Side-chain changes in a minibinder against TabA

The target was the toxin-antitoxin biofilm protein TabA from unclassified Candidatus Hydrogenedentes, possibly a single domain of it.

Target sequence: MIVDVFTNWNFYYPGNAVWRCAFEYLKSLTPDSEPGEMLSILDDRVKGRVMRYDTVTVENSVLEAHDRYLDIQMSLVNTECIDWFPRATLTVKTPYNPESDALFFERPENGAIRITNRPGIFTVLFPQDAHAPQLRCDATPGWVKKVVVKVKLTALQGV

Starting minibinder: QLKSLSKVELKVEVLKKLVQAIKGEISFDDIFDEVMEFDHESRKIMLDYLQLQFKLFQKSGRNGMTAKQMAELQKLIDDLQKEVDEEDEEDQ

Structure prediction before any mutation:
């Protein structure tokens, strides 16, 4: 897992064009960017989507991980919390679906690490990073506009 | 010496320049000049990708661009298309 300020983006995969593509897309976004469908930014290697939704309680949250893509999650407006668990310690609830690149877990009663994902911060979630996003961590306002970028893991190894 | 750039590197380079222009760090004319430093085949790749990005900007409703900037981007695309078309005619 990575949690860092936006200006440190190039520390992790310096010289990788696919990584740079993801952050050029993120740089193009503003608080006024429109929510929409997942867009192909660079073929199947970099995808991005702006979303807007009401934050949820832990009881209504979903704990997930991915196998083929990492997530880069960044708030554009307001704040959400993301609960993190080491995937290897979890019990699978819903098995992996290759069409959605997702599987889901039973949430443990304790042991979450909570990330406050506010504007200016980015969070990277690798396949070993089980996460429950969209959480209410502040009472007001109860909504967030965020971007999710998906980067194909094999593209980071070969570029 | 000119750098050897893959198709992916060409696309990401033009995306970088476009983002810089949207932020006011360079002009759209600077993008034209930089694209013209590449060979004919590279310019075609960069132009095709730039047209795709313009279409996505229109569909996604990205509010980071002013009406003036959208007009400048359209002019850049038209100018580059003219150069590519003239070069293709010369190759006949």
């Amino acid at each position: 897992m990575i949690v860092d300020v936006f200006t440190n983006w190039n520390f992790y995969y310096p010289g990788n064009a696919v990584w740079r593509c993801a952050f050029e897309y993120l740089k193009s976004l503003t608080p006024d960017s429109e929510p929409g469908e997942m867009l192909s930014i660079l073929d199947d290697r970099v995808k991005g989507r702006v979303m807007r939704y009401d934050t949820v309680t832990v009881e209504n949250s979903v704990l997930e991980a991915h196998d083929r893509y990492l997530d880069i999650q960044m708030s554009l407006v307001n704040t959400e919390c993301i609960d993190w668990f080491p995937r290897a310690t979890l019990t699978v609830k819903t098995p992996y679906n290759p069409e959605s690149d997702a599987l889901f877990f039973e949430r443990p009663e304790n042991g979450a690490i909570r990330i406050t994902n506010r504007p200016g911060i980015f969070t990277v979630l690798f396949p070993q990073d089980a996460h429950a996003p969209q959480l209410r961590c502040d009472a007001t306002p109860g909504w967030v506009k965020k971007v999710v970028v998906k980067v194909k893991l094999t593209a980071l190894q070969g570029v | 010496q000119l750098k050897s750039l893959s198709k992916v590197e060409l696309k990401v380079e033009v995306l970088k320049k476009l983002v810089q222009a949207i932020k006011g760090e360079i002009s759209f004319d600077d993008i034209f000049d930089e694209v013209m430093e590449f060979d004919h085949e590279s310019r075609k790749i960069m132009l095709d990708y730039l047209q795709l990005q313009f279409k996505l900007f229109q569909k996604s409703g990205r509010n980071g661009m002013t009406a003036k900037q959208m007009a400048e981007l359209q002019k850049l695309i038209d100018d580059l298309q003219k150069e590519v078309d003239e070069e293709d005619e010369e190759d006949q």

All structures and binding effects here are model predictions, and experiments might show something different.

The first trial, V8G/E13A/L56V, gave a predicted loss against the starting design, which remained the parent, meaning the best design so far. The variant could not be placed reliably on the target. In the parent, Glu13 formed a salt bridge with target Arg20, Val8 grazed target Leu42 and Arg45, and Leu56 grazed target Ser40. Removing that charge pair may have hurt, as may putting flexible glycine into the first helix.

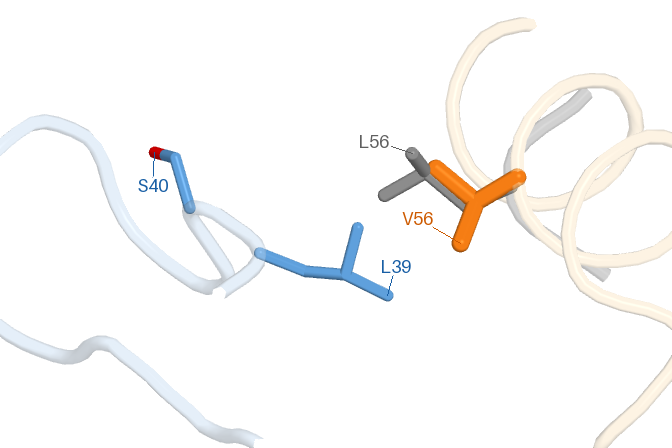
L56V near target Leu39 and Ser40, overlaid on the parent's pose, with the old side chain gray, the new one orange and target residues blue. Throughout, dashed lines are the polar contacts of just the one model drawn; the text goes by what most predictions agree on, which may be fewer bonds.

In the second trial, Q53H/L56N/R62F was predicted to boost binding greatly and became the parent. Where leucine had only brushed the target, Asn56 in the third helix lay against target Leu39 and hydrogen-bonded to the backbone of Ser40. An amide suits a strand with backbone groups available for pairing. Phe62 lightly touched target Asp32 and Ser33, whereas arginine had made no steady contact, and His53 stayed marginal beside target Ile41. Binder Lys11 loosened against target Leu42. The new hydrogen bond was a plausible contributor, though no change was tested alone.

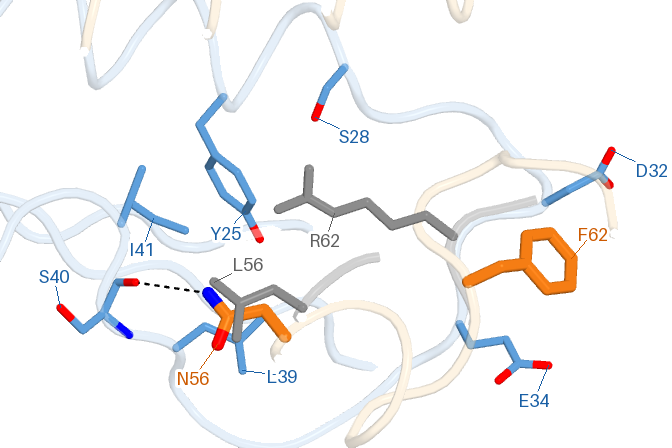
R62F and L56N with target Tyr25, Ser28, Asp32, Glu34 and Leu39 to Ile41.

Predicted affinity decreased sharply in the third trial, L15N/S60K/G61S, and no dependable pose emerged. Binder Leu15 had rested against Glu24 on a target helix, while loop residues Ser60 and Gly61 had skimmed target Glu34. Asparagine probably offered too little nonpolar surface at position 15, and larger residues may have strained the loop.

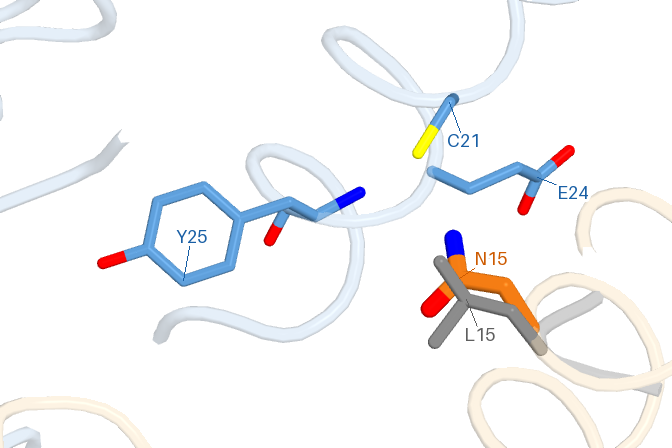
L15N overlaid on the parent's pose, near target Cys21, Glu24 and Tyr25.

The fourth trial, K11F/V12H/L15K, also brought a large predicted loss, with the binding mode left uncertain. Binder Lys11 had been at the edge of target Leu42, and Val12 had fitted against target Arg20 and Cys21, where histidine may have been too bulky. Lys15 might have paired with target Glu24, but any such attraction did not rescue the combination.

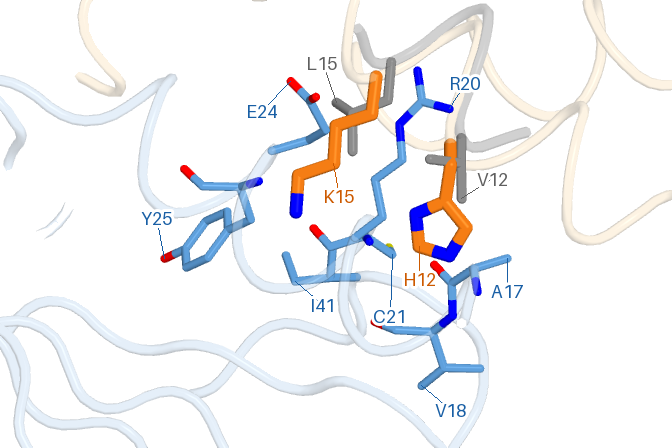
V12H and L15K overlaid on the parent's pose, near target Arg20, Cys21 and Glu24.

V8L/K16A/S60G/I77V, the fifth trial, produced a predicted gain and was carried forward. The longer Leu8 turned glancing contacts with target Ala17 and Leu42 into real packing. Ala16 kept lysine's contact with target Glu24 while removing a positive charge close to target Arg20. Gly60 hardly met the target, and position 77 stayed clear of it. Binder Tyr49 and His53 also settled against target Leu42 and Ile41, respectively. Fuller packing and less repulsion could both have helped.

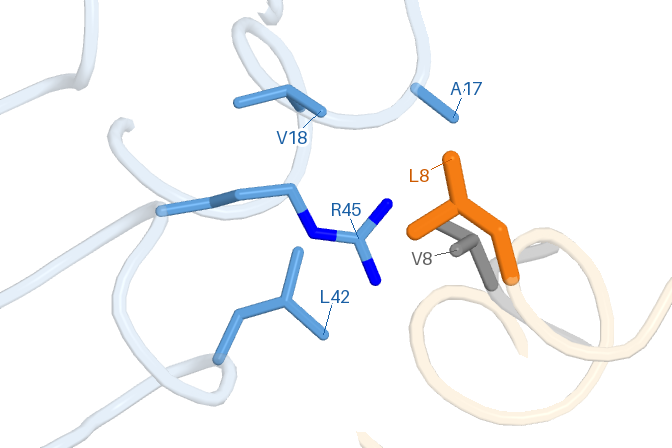
V8L with target Ala17, Val18, Leu42 and Arg45.

The sixth trial, L8T/L15K/A16L/N63W, was predicted to diminish binding severely and yielded no trustworthy complex. It replaced the leucines that met target Ala17, Leu42 and Glu24 with more polar residues. It also enlarged Ala16 beside target Glu24 and put tryptophan where Asn63 had skirted target Leu29, Ser33 and Glu34. Lost nonpolar contact and crowding were both possible causes.

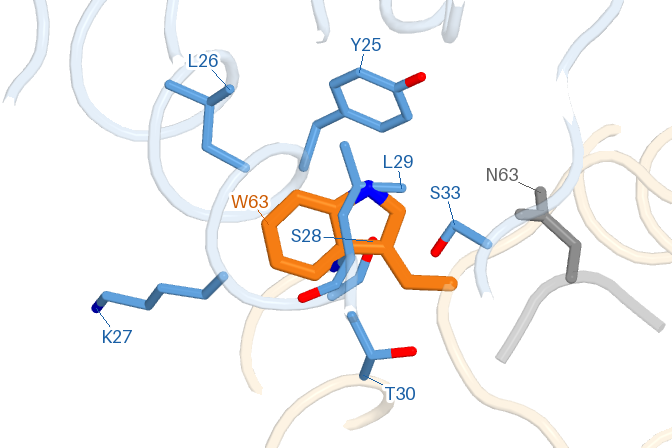
N63W overlaid on the parent's pose, near target Tyr25 to Thr30 and Ser33.

Predicted affinity was essentially unchanged in the seventh trial, S4E/K11Q/Y49M, so the parent stayed. Gln11 lay against target Leu42 as lysine had, and position 4 remained out of contact. Met49 gave up tyrosine's hydrogen bond to the backbone of target Ile41 and most of its packing with Leu42. However, binder His53 gained a bond to that backbone and Phe62 came against target Tyr25, which may have compensated.

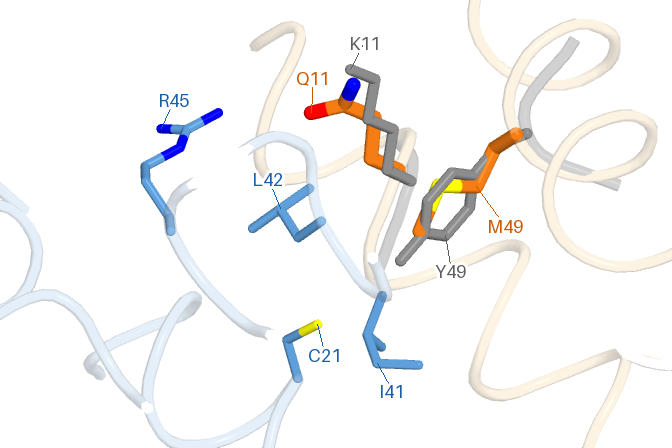
Y49M and K11Q with target Cys21, Ile41, Leu42 and Arg45.

The eighth trial, N63M/G64N/L73F, gave a predicted gain and supplied the next parent. Both loop positions had previously touched the target only lightly. Now Met63 lay across target Ser28 and Thr30, with a backbone-to-backbone hydrogen bond to Ser28, and Asn64 bonded to the backbone of target Asp32. The backbone of binder Gly61 gained bonds to target Tyr25 and Glu34, and Phe62 rested against Tyr25. Since position 73 made no steady contact, the likeliest explanation was a loop seated more closely along the target.

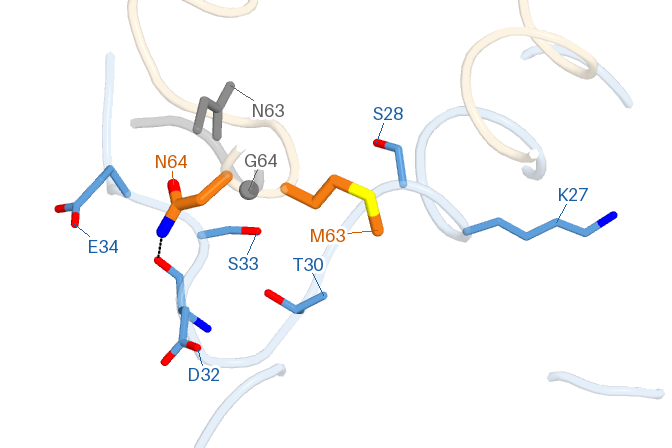
N63M and G64N near target Ser28, Thr30 and Asp32, with the old binder overlaid on the new pose.

A large predicted loss followed V19M/K23Q/K59R/M63S in the ninth trial, whose pose was unresolved. In the parent, Val19 sat against target Lys27 and Ser28, Lys23 bonded to the Lys27 backbone, and Lys59 leaned on target Leu39. Serine could still offer a backbone bond at position 63, but hardly methionine's coverage of target Ser28 and Thr30. With all these sites disturbed, none could be singled out.

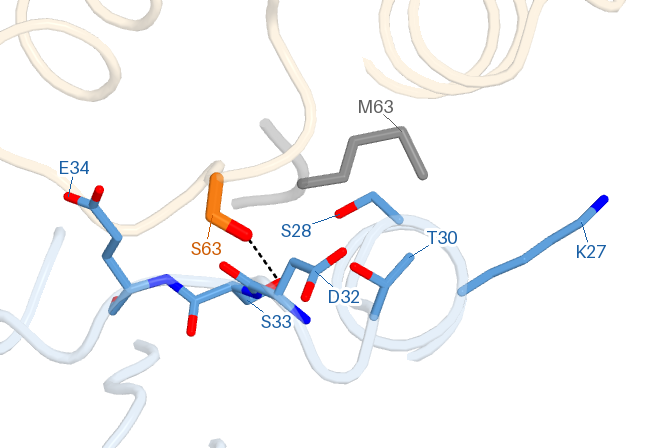
M63S with target Lys27, Ser28, Thr30 and Asp32 to Glu34.

In the tenth trial, E13L/V19E/M63E, predicted affinity again decreased steeply, and no reliable placement was found. Leucine could not keep the salt bridge to target Arg20, and glutamates replaced the nonpolar Val19 and Met63 that flanked target Ser28. Burying a carboxylate costs hydration, which nearby target Lys27 may not have repaid.

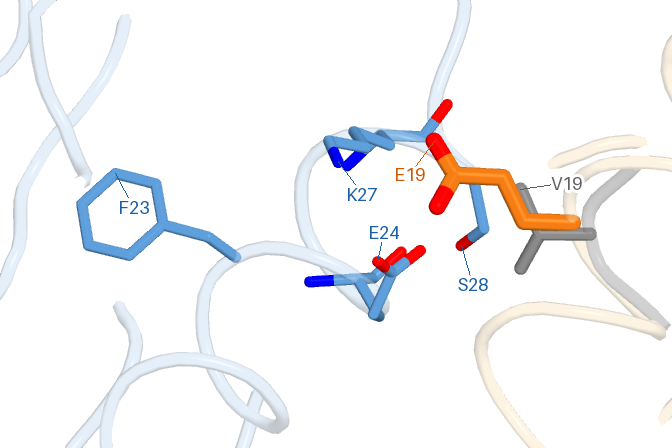
V19E overlaid on the parent's pose, near target Phe23, Glu24, Lys27 and Ser28.

The eleventh trial, L8E/K23G/K59R/F62M, was predicted to diminish binding greatly. Glu8 formed a salt bridge with target Arg45 but surrendered leucine's contacts with Ala17, Val18 and Leu42. Met62 retained target Tyr25, Leu39 and a backbone bond to Ser33, yet lost the ring's contacts with Ser28 and Ile41. Gly23 dropped the bond to target Lys27, and Arg59 only brushed target Met38 and Leu39. The new charge pair apparently could not offset these losses.

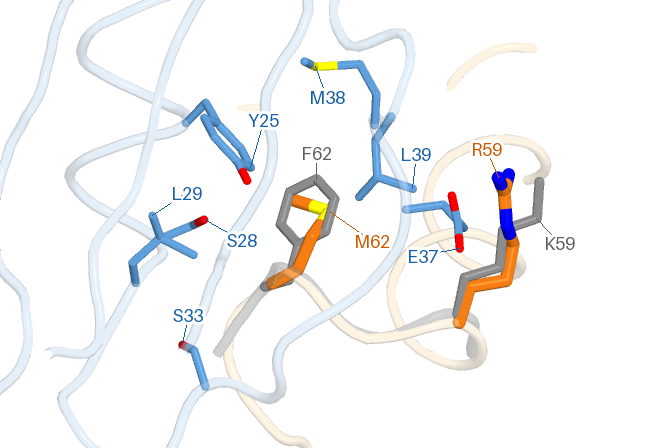
F62M and K59R with target Tyr25, Ser28, Ser33, Met38 and Leu39.

K11F/Y49M/N64K led to a predicted loss in the twelfth trial. Phe11 reached target Ile41 as well as Leu42, and Lys64 exchanged the bond to the target Asp32 backbone for a salt bridge with Glu34. Met49 lost steady contact altogether. This time His53 did not step in, instead losing its packing with target Ile41, while binder Phe62 lost its bond to target Ser33. The backbone bonds may have been worth more than their replacements.

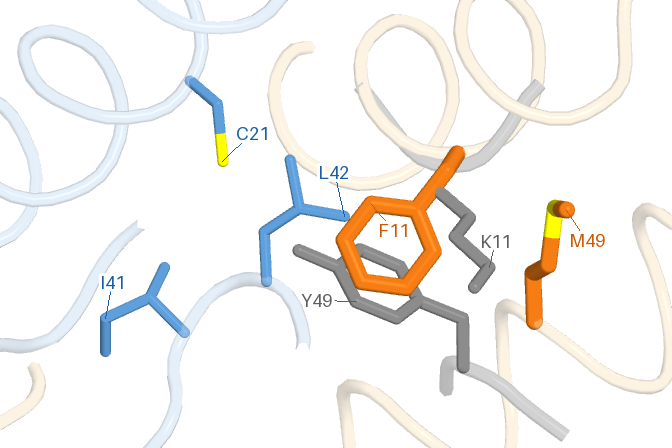
K11F and Y49M with target Cys21, Ile41 and Leu42.

Predicted affinity increased in the thirteenth trial, L15F/K17L/D39S/Y49F, which became the parent. Leu15 had engaged only target Glu24, but Phe15 also reached Cys21, Tyr25 and Ile41, spanning the target's helix and strand. Phe49 stayed against target Leu42 without the hydroxyl's bond to Ile41, and binder positions 17 and 39 made no steady contact. Binder Leu8 shifted from target Ala17 and Val18 toward Arg45, Lys11 paired with target Asp43, and Val12 reached target Leu42, while Phe62 left target Ser28. The broad nonpolar contact of Phe15 was the most plausible source of the gain, although it was not isolated.

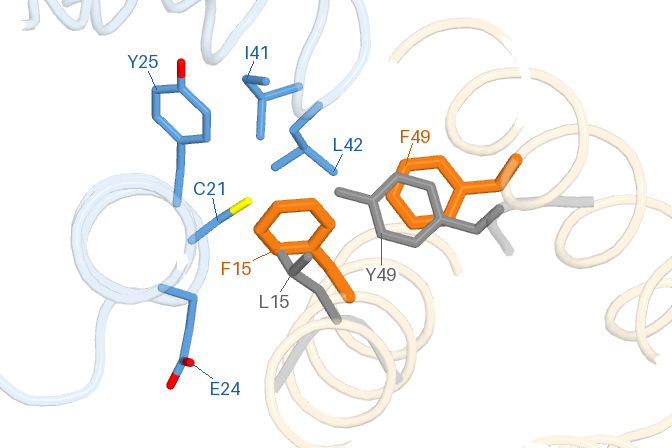
L15F and Y49F with target Cys21, Glu24, Tyr25, Ile41 and Leu42.

The fourteenth trial, Q1S/S6I/E86K, left predicted binding about level and was not kept. None of these positions had steady contact with the target before or after.

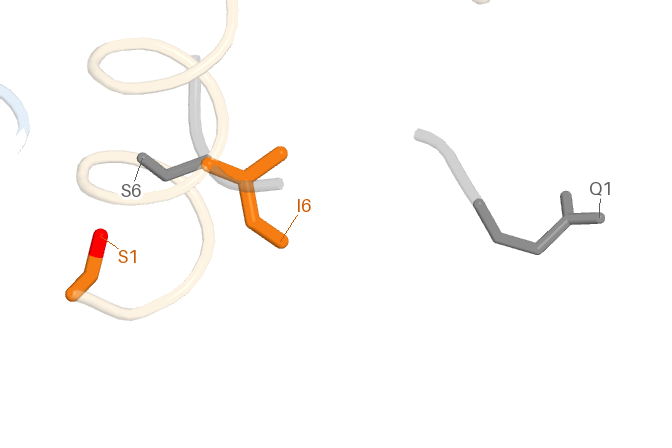
Q1S and S6I, with the old binder overlaid on the new pose and no target residue close enough to draw.

The fifteenth trial, E13K/F15W/K23L/N56G, caused a large predicted loss, with no credible pose. Lys13 put a like charge where glutamate had paired with target Arg20, and Gly56 removed the side chain that engaged target Leu39 and Ser40. Tryptophan may have overfilled the space that suited Phe15. Binder Lys23 had by then only grazed target Lys27, making its replacement a less obvious cause.

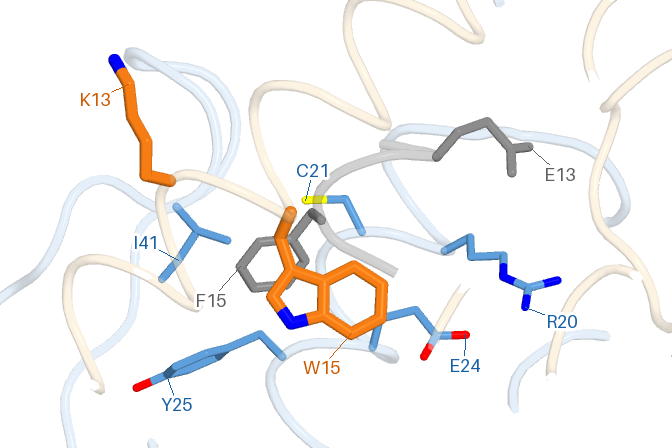
F15W and E13K overlaid on the parent's pose, near target Arg20, Cys21, Glu24, Tyr25 and Ile41.

In the sixteenth trial, Q1S/E25Q/E83V made no appreciable difference to predicted affinity, and the parent was retained. Old and new side chains alike lay outside the interface.

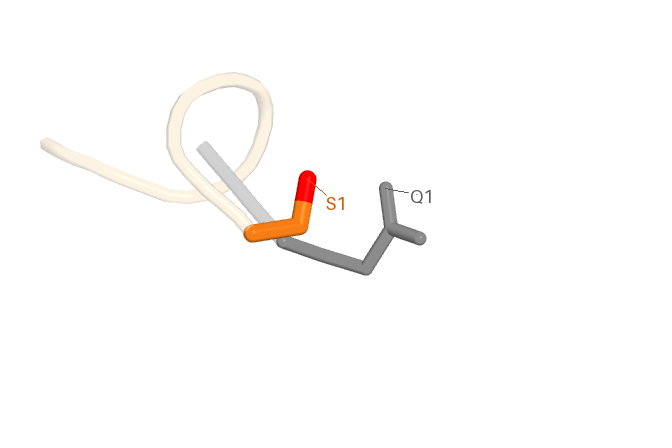
Q1S, with no target residue close enough to draw.

The best design was therefore that of the thirteenth trial, which also carried the changes from the second, fifth and eighth. It had a confidently modelled interface and a large predicted gain over the start.

Final minibinder: QLKSLSKLELKVEVFALLVQAIKGEISFDDIFDEVMEFSHESRKIMLDFLQLHFKNFQKGGFMNMTAKQMAEFQKLVDDLQKEVDEEDEEDQ

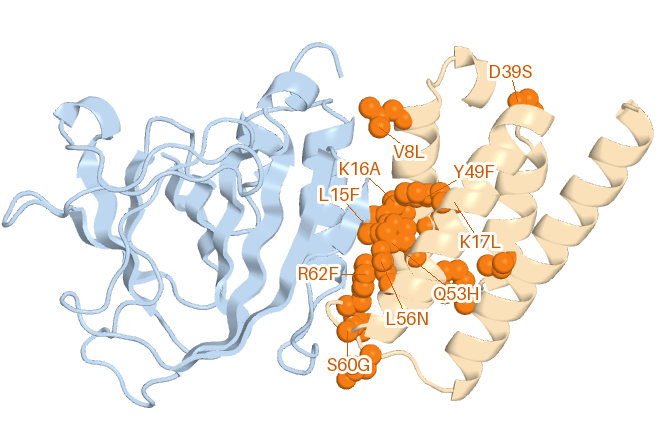
The final complex, with the target pale blue, the binder pale orange and side chains that differ from the start as orange spheres.

Although changes always came in groups, the predictions favored a consistent pattern. The binder's first helix needed a nonpolar face, with Leu8, Val12, Phe15 and Val19 running from target Leu42 across Cys21 and Tyr25 to Ser28. Alongside it, a small Ala16 and an acidic Glu13 suited the surroundings of target Arg20. On the third helix, Phe49 covered target Leu42, and the polar His53 and Asn56 bonded to the backbone of target Ile41 and Ser40. The following loop did best with Gly61, an aromatic Phe62 against target Tyr25, Leu39 and Ile41, Met63 over target Ser28 and Thr30, and Asn64 bonding to the target Asp32 backbone.

The predictions disfavored combinations that put polar or charged residues on the nonpolar face, removed Glu13 or introduced tryptophan at 15 or 63. Trading packing or backbone hydrogen bonds for new salt bridges also fared poorly, and changes confined to positions outside the interface offered no predicted benefit.